Biochemist: The target is a helix-turn-helix transcriptional regulator from Nocardia, possibly just one domain of it, and the binder is a nanobody.

Target sequence: MDIMETSAADPGDNRDDDKDDAERRMDEAAHRLDLCLGEAIRILRVTRRWSQDELAARVRLSKKTIGRIEKGQTSMSTPQMFRIATALGVEVGDLVQRATDLQAEGFGG

Starting nanobody: QLQLVESGGGLVQAGGSMRLSCAASRNSFLPLMGWHRQAPGKQRELVAKIFARTPTYADSVKGRFTISRDNTKNTVYLQMNSLKVEDTAVYYCAAYESSSRELYWGQGTQVTVSS

Folding the sequences together gives this model.
Amino acid sequence: MDIMETSAADPGDNRDDDKDDAERRMDEAAHRLDLCLGEAIRILRVTRRWSQDELAARVRLSKKTIGRIEKGQTSMSTPQMFRIATALGVEVGDLVQRATDLQAEGFGG
Amino acid sequence: QLQLVESGGGLVQAGGSMRLSCAASRNSFLPLMGWHRQAPGKQRELVAKIFARTPTYADSVKGRFTISRDNTKNTVYLQMNSLKVEDTAVYYCAAYESSSRELYWGQGTQVTVSS
Repeated sequence: MDIMETSAADPGDNRDDDKDDAERRMDEAAHRLDLCLGEAIRILRVTRRWSQDELAARVRLSKKTIGRIEKGQTSMSTPQMFRIATALGVEVGDLVQRATDLQAEGFGG
Repeated sequence: QLQLVESGGGLVQAGGSMRLSCAASRNSFLPLMGWHRQAPGKQRELVAKIFARTPTYADSVKGRFTISRDNTKNTVYLQMNSLKVEDTAVYYCAAYESSSRELYWGQGTQVTVSS
């Protein structure tokens, strides 16, 4: 006997509500992580007394892009995250940990 | 306007200990709090800061000073042990407030270490 996961025929509409809620929660969580990463970057930059221009020059990004990253308005690529963390004197893992600590403390929520 | 109020300063003998406190005027999210100091004729310098749960110390105070925070009271502390005459300064509390995205400073508290 086959193991079949089809339990019922689905006409479609009520499952869209459940899926939409799950995707909304995932999108909100991903956005919140971007907010927390951006805030962690901003705090680390400010403690070094760097302007956004100074960080941007070190990581070969525009000031505008740094501003958007710090506000969580764009997601960093992995290479961007590596260059930013390195310029700020931390490992990528440390940057992510600081962001998750901010999230656990309520930032972005 | 977020206000930071330092307390706990005063006169202490070299080798002694002192604890500074800094309380924020409102219950804001303050992910970075810390202490700076300024001796007469010198520039203000970092002493210690705590970013969320991670402390950082100036080399001159490592092993002697401990920063900690009580998030339920939005209060940061600086425990200063093995004090030296060169620790004499006005100590300023600083905090970054996420909602305003601004760095705030306290009025300072005098610490005087006599030999």

Where is the site?

Structural biologist: Mostly on the target's helices, around Glu39 to Thr47 and Gln97 to Glu105, with Phe107 in a loop. Numbering runs sequentially along each chain, with no antibody scheme. Nothing here is measured; structures and outcomes alike are computed predictions.

Biochemist: Would the nanobody mutation Phe29 to Tyr, in CDR1, be a gain or a loss for binding?

Structural biologist: A predicted gain. Either ring lies against the target's Leu102, Glu105 and Phe107, but tyrosine adds a hydrogen bond to Glu105. That probably outweighs a contact lost between the binder's Leu32 and the target's Thr47. This design becomes the running best.

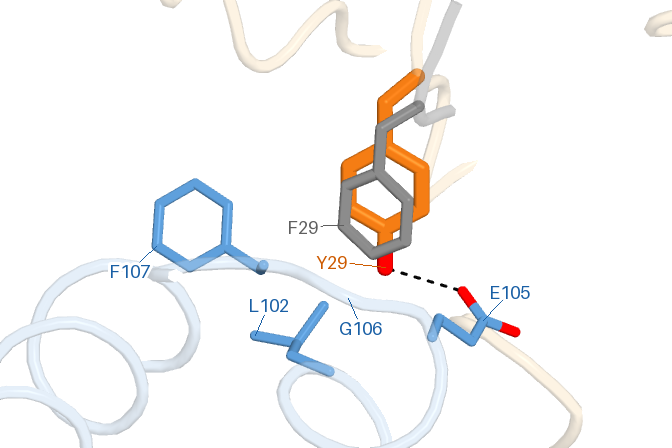
Phe29 to Tyr, with the old side chain gray, the new one orange, and target residues Leu102, Glu105 and Phe107 blue. Throughout, dashed lines are the polar contacts of just the one model drawn; some don't hold up in repeat predictions, and the text doesn't count them.

Biochemist: Does Arg53 to Tyr, in CDR2, weaken or strengthen binding?

Structural biologist: It is predicted to weaken it greatly. In the running best, the arginine only grazes the target's Asp101 and Glu105, yet with tyrosine the nanobody has no reliable placement. A positive charge near those acids may matter even without close contact.

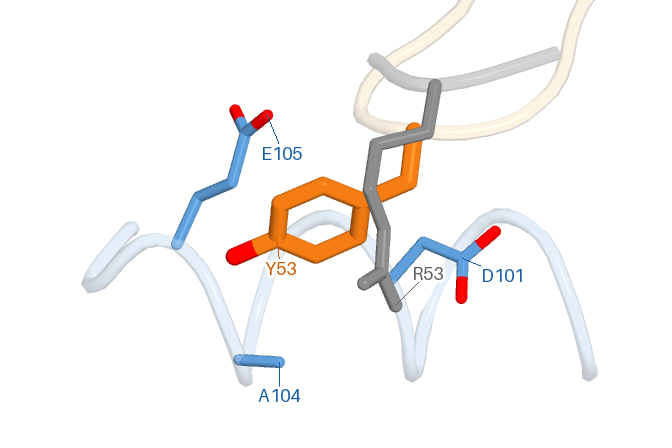
Arg53 to Tyr, with target residues Asp101, Ala104 and Glu105.

Biochemist: How does Tyr96 to Phe, in CDR3, fare against the running best?

Structural biologist: Far worse, by prediction. The tyrosine hydrogen bonds to the target's Glu39 and Arg42 and rests against Glu39 and Ile43. Phenylalanine keeps the ring but gives no dependable complex, which suggests that the hydroxyl is important.

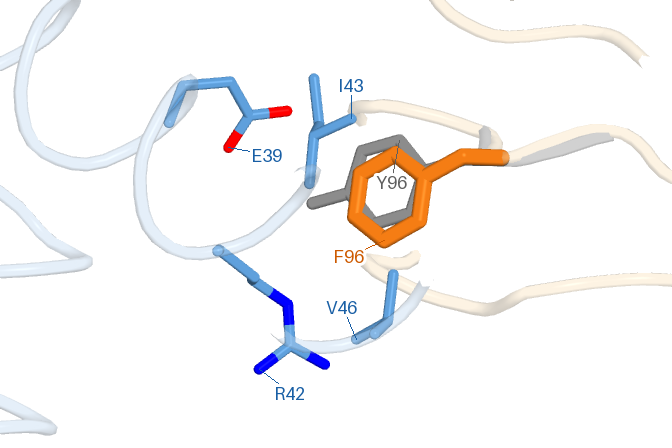
Tyr96 to Phe, laid onto the earlier design's pose, with target residues Glu39, Arg42, Ile43 and Val46.

Biochemist: Where does Ser98 to Asn, also in CDR3, stand?

Structural biologist: Far behind the running best in predicted binding. Serine hydrogen bonds to the target's Glu39 and touches its Phe107. Asparagine is also polar, but may be too large to make that bond in the same space. Its own contacts are uncertain.

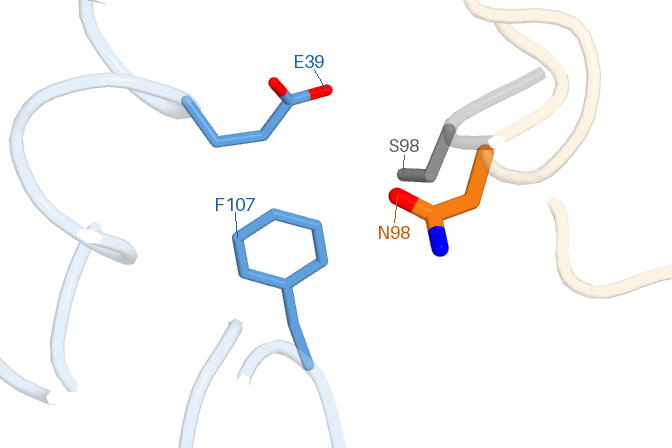
Ser98 to Asn, with target residues Glu39 and Phe107.

Biochemist: Is Leu103 to Thr, further along CDR3, a gain or a loss?

Structural biologist: A large predicted loss, with no convincing placement on the target. The leucine only brushes the target's Val46, so the contacts don't explain a drop this big. It may help support the shape of its own loop.

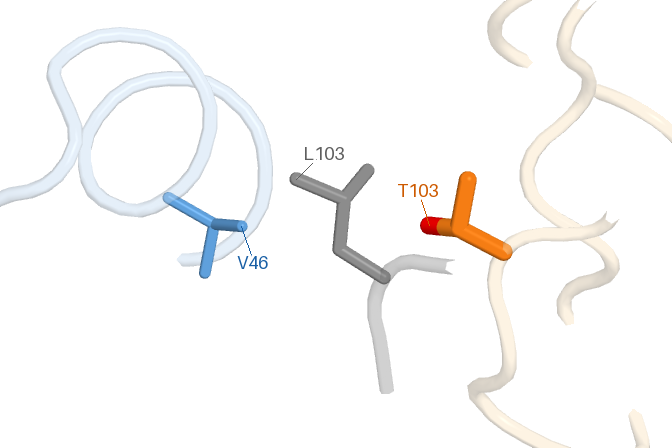
Leu103 to Thr, with target residue Val46.

Biochemist: Does Tyr96 to Arg strengthen binding or weaken it?

Structural biologist: It sharply weakens predicted binding. Arginine could in principle pair with the target's Glu39, but no trustworthy arrangement emerges. It removes the ring that covers the target's Ile43 and would bring a positive charge near its Arg42, and either could hurt.

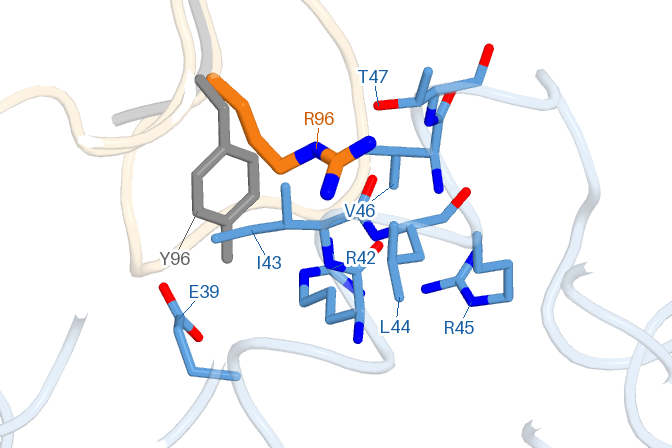
Tyr96 to Arg, laid onto the earlier design's pose, with target residues including Glu39, Arg42 and Ile43.

Biochemist: How does the design with Thr56 to Asp, in CDR2, fare?

Structural biologist: Better, in the prediction. Neither residue holds a steady contact with the target, so there is no direct explanation, though attraction to the target's nearby Arg98 is plausible. Asp56 joins Tyr29 in the running best.

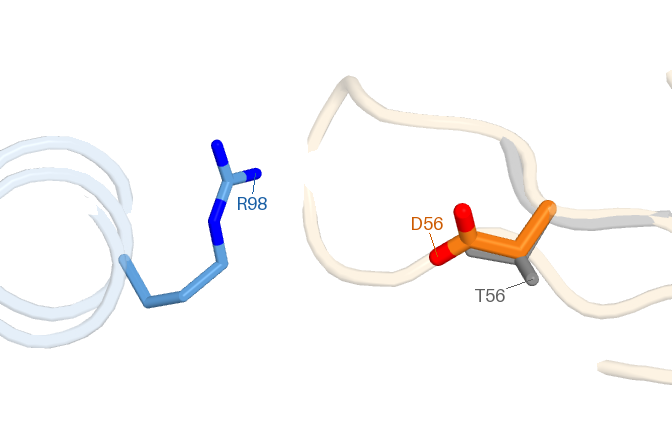
Thr56 to Asp, with target residue Arg98.

Biochemist: With Asp56 in the binder, where does Tyr96 to Arg stand?

Structural biologist: Far behind the running best, as computed. The tyrosine here hydrogen bonds to the target's Glu39 and nestles against Glu39, Arg42, Ile43 and Val46. Arginine again leaves the complex unresolved, perhaps because a flexible, charged chain is a poor substitute for a flat ring.

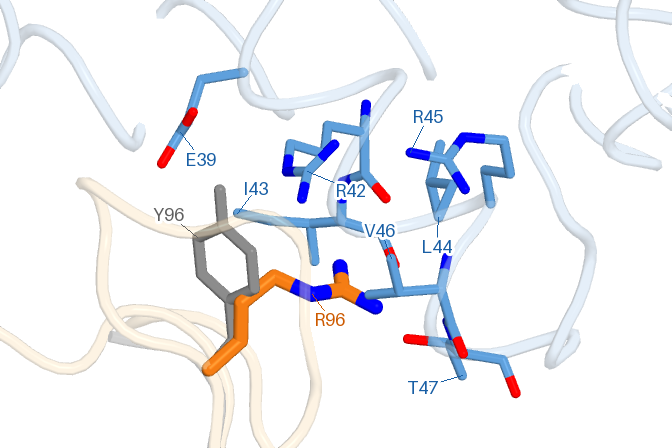
Tyr96 to Arg, laid onto the earlier design's pose, with target residues including Glu39, Arg42, Ile43 and Val46.

Biochemist: Would Phe51 to Glu, in CDR2, be a gain or a loss?

Structural biologist: A heavy loss is predicted. Phenylalanine spans both helical stretches of the target, touching Ala40, Ile43, Leu44, Arg98 and Leu102. Glutamate forms a salt bridge with that arginine but gives up the packing. An ion pair apparently cannot repay the cost of putting a charge on a largely hydrophobic patch.

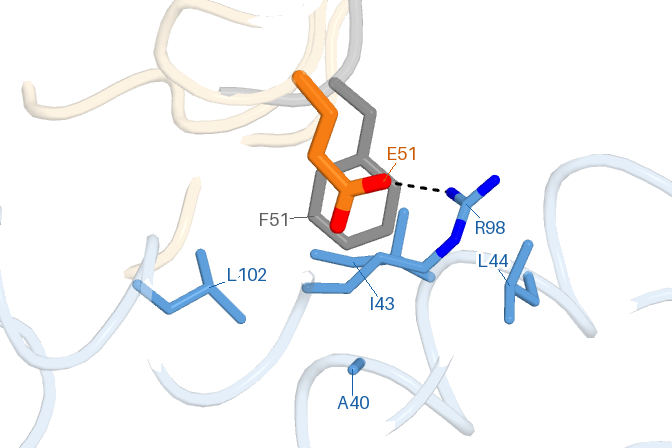
Phe51 to Glu, with target residues Ala40, Ile43, Leu44, Arg98 and Leu102.

Biochemist: Does Tyr96 to Val weaken or strengthen binding?

Structural biologist: It weakens modelled binding severely, and the nanobody's position becomes uncertain. Valine is hydrophobic, but its side chain cannot hydrogen bond to the target's Glu39 and is probably too short to cover Ile43 and Val46 there.

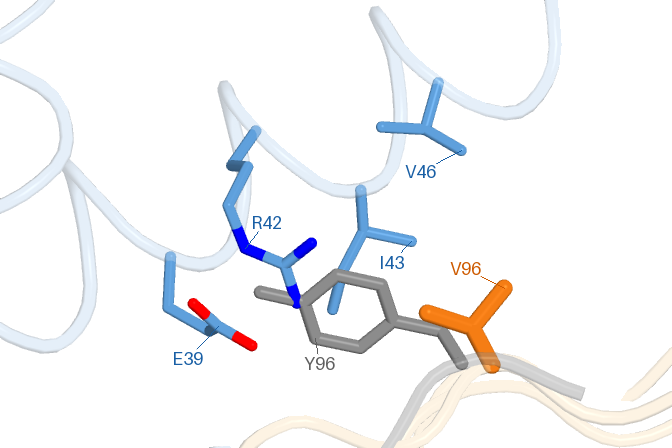
Tyr96 to Val, with target residues Glu39, Arg42, Ile43 and Val46.

Biochemist: How does Tyr96 to Phe fare now that the binder carries Asp56?

Structural biologist: Far worse again, with no reliable predicted complex. Only the hydroxyl is removed, so this comparison is the clearest sign that tyrosine's hydrogen bond to the target's Glu39 matters.

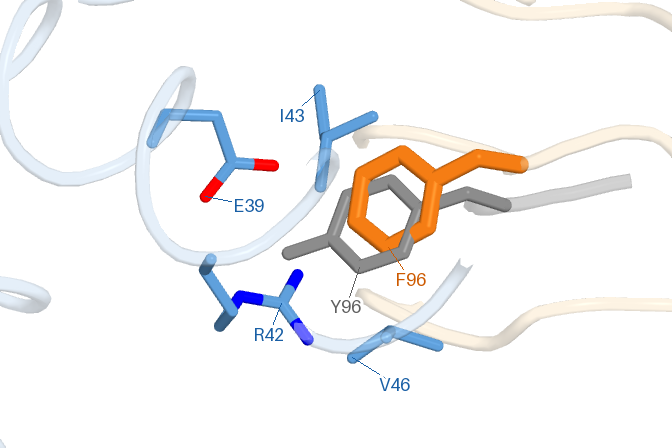
Tyr96 to Phe, with target residues Glu39, Arg42, Ile43 and Val46.

Biochemist: Where does Tyr96 to Lys stand relative to the running best?

Structural biologist: Far behind in the prediction, and without a settled placement. Lysine could donate a hydrogen bond to the target's Glu39, but it lacks tyrosine's broad face for Ile43 and Val46. A donor alone seems insufficient.

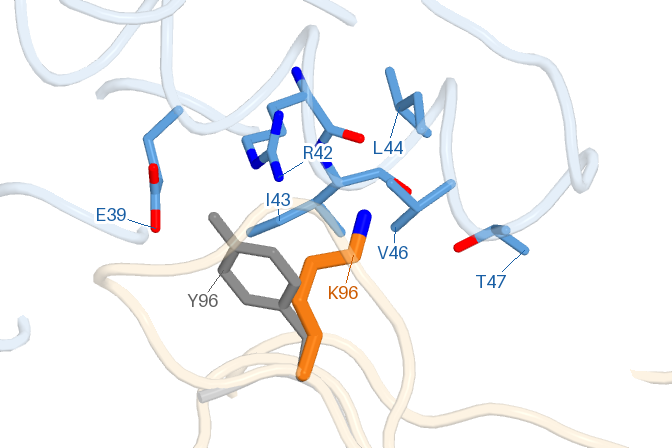
Tyr96 to Lys, laid onto the earlier design's pose, with target residues including Glu39, Arg42, Ile43 and Val46.

Biochemist: On the present running best, is Arg53 to Tyr a gain or a loss?

Structural biologist: A large computed loss. The arginine now forms a salt bridge with the target's Asp101, which neutral tyrosine cannot replace. The variant's contacts are uncertain, but the result again fits a need for positive charge here.

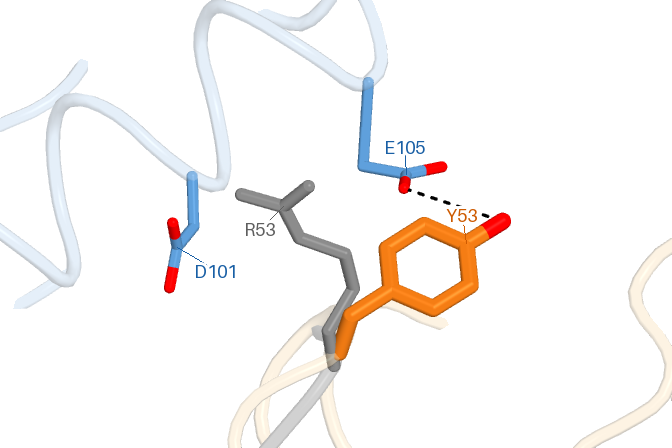
Arg53 to Tyr, with target residues Asp101 and Glu105.

Biochemist: Does Pro55 to Ile, in CDR2, weaken or strengthen binding?

Structural biologist: It strengthens predicted binding. Neither residue keeps in contact with the target, but the binder's neighbouring Asp56 gains a salt bridge to the target's Arg98. Proline restricts the backbone, so replacing it may let the loop bring that aspartate into reach. Ile55 is carried forward.

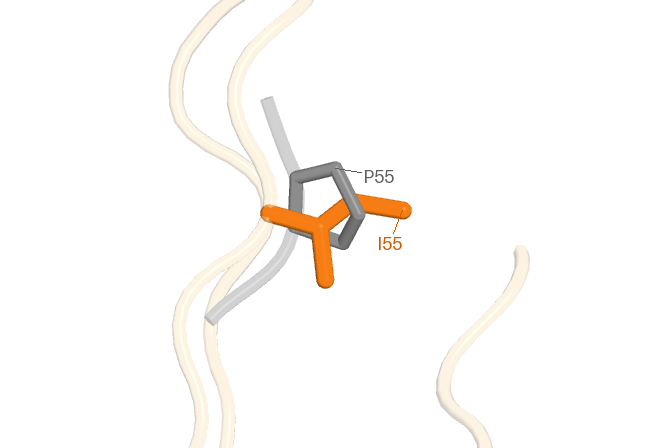
Pro55 to Ile, with no target residue close enough to be drawn.

Biochemist: How does Ala52 to His, in the same loop, fare?

Structural biologist: Worse, by prediction. Alanine touches the target's Asp101, and histidine reaches its Leu102 as well. Elsewhere, the binder's Tyr29 and Leu32 pick up the target's Leu102 and Thr47, respectively. However, Tyr29 loses its hydrogen bond to the target's Glu105 and its contact with Phe107, and the binder's Ser98 loses its bond to the target's Glu39. The extra bulk may nudge the nanobody out of register.

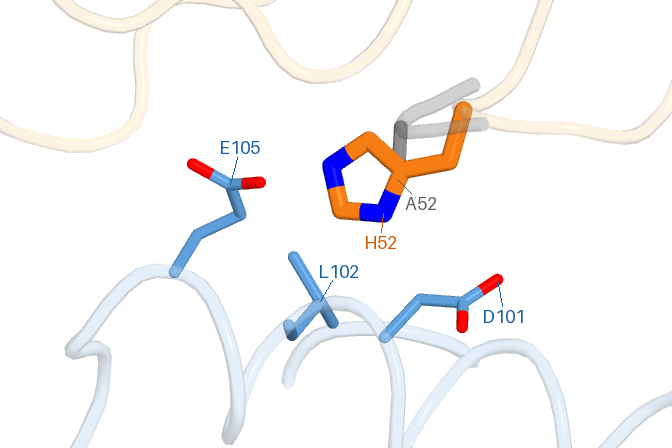
Ala52 to His, with target residues Asp101, Leu102 and Glu105.

Biochemist: Where does the design with Tyr96 to Thr stand?

Structural biologist: Far behind the running best, with no credible predicted arrangement. Threonine has a hydroxyl, but so close to the backbone that it probably cannot reach the target's Glu39 as tyrosine's does. It also lacks the ring.

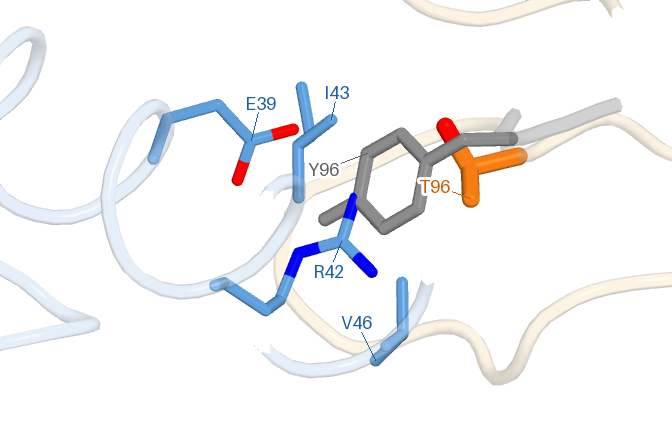
Tyr96 to Thr, with target residues Glu39, Arg42, Ile43 and Val46.

Biochemist: Would Phe51 to Trp be a gain or a loss?

Structural biologist: A predicted loss, though milder than with glutamate. Tryptophan meets the same target residues as phenylalanine. The binder's Tyr29 gains contact with the target's Leu102, while the binder's Thr54 comes away from the target's Arg98. Aromatic chemistry seems to suit the patch, but the larger ring may crowd it.

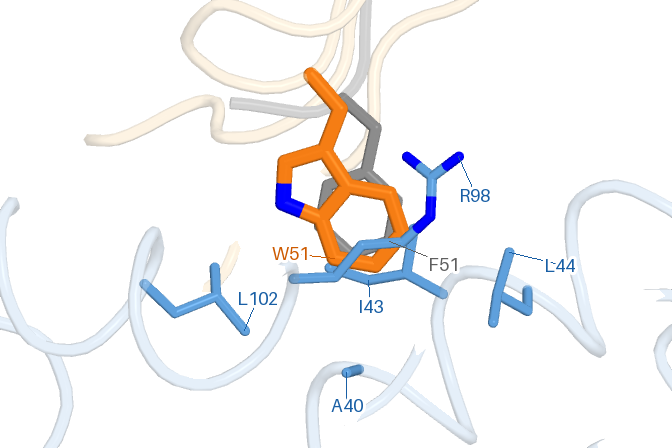
Phe51 to Trp, with target residues Ala40, Ile43, Leu44, Arg98 and Leu102.

Biochemist: Does Pro31 to Leu, in CDR1, weaken or strengthen binding?

Structural biologist: It is expected to weaken it. Proline sits against the target's Ile43 and Leu102, and leucine extends to Glu39 and Phe107 too. The binder's Leu32 and Leu103 also gain contact with the target's Thr47. But the binder's Tyr29 stops packing against the target's Glu105 and Phe107, and the binder's Ser98 loses its hydrogen bond to Glu39. Leucine seems to win its contacts by displacing its neighbours.

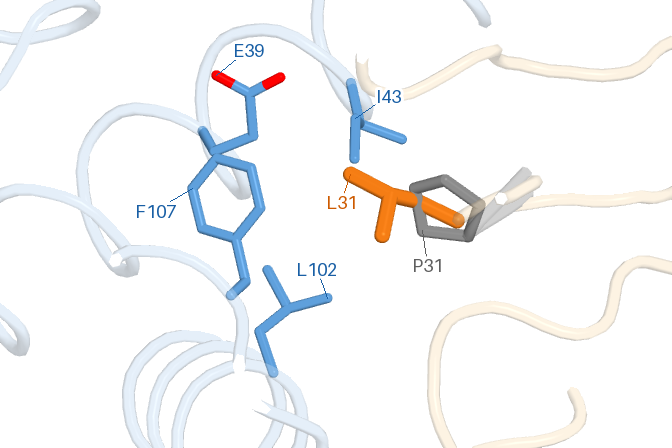
Pro31 to Leu, with target residues Glu39, Ile43, Leu102 and Phe107.

Biochemist: Which design is best overall?

Structural biologist: The one combining Phe29 to Tyr, Thr56 to Asp and Pro55 to Ile. It is predicted to bind far better than the start, and its interface is modelled with confidence.

Its sequence: QLQLVESGGGLVQAGGSMRLSCAASRNSYLPLMGWHRQAPGKQRELVAKIFARTIDYADSVKGRFTISRDNTKNTVYLQMNSLKVEDTAVYYCAAYESSSRELYWGQGTQVTVSS

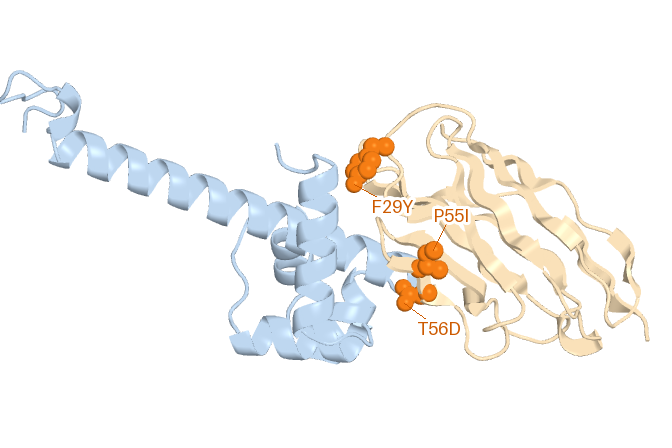
The whole final complex, with the target pale blue, the binder pale orange, and side chains that differ from the start as orange spheres.

Biochemist: So what does this target want from a binder?

Structural biologist: The predictions favor aromatic anchors at binder positions 51 and 96. Phe51 suits the hydrophobic patch around the target's Ile43, Leu44 and Leu102. Tyr96 supplies both a ring for packing and a hydroxyl for the target's Glu39, and every replacement tried falls far behind.

Around them, the predictions favor matched polar partners: the binder's Tyr29, Ser98, Arg53 and Asp56 for the target's Glu105, Glu39, Asp101 and Arg98, respectively. They also prefer isoleucine to proline at binder position 55 and leucine to threonine at 103, despite little or no direct contact.

They argue against an acid at binder position 51, giving up the charge at 53, and extra bulk at 31, 51, 52 or 98. A larger side chain can touch more of this target and still lower predicted binding, probably by disturbing the contacts around it.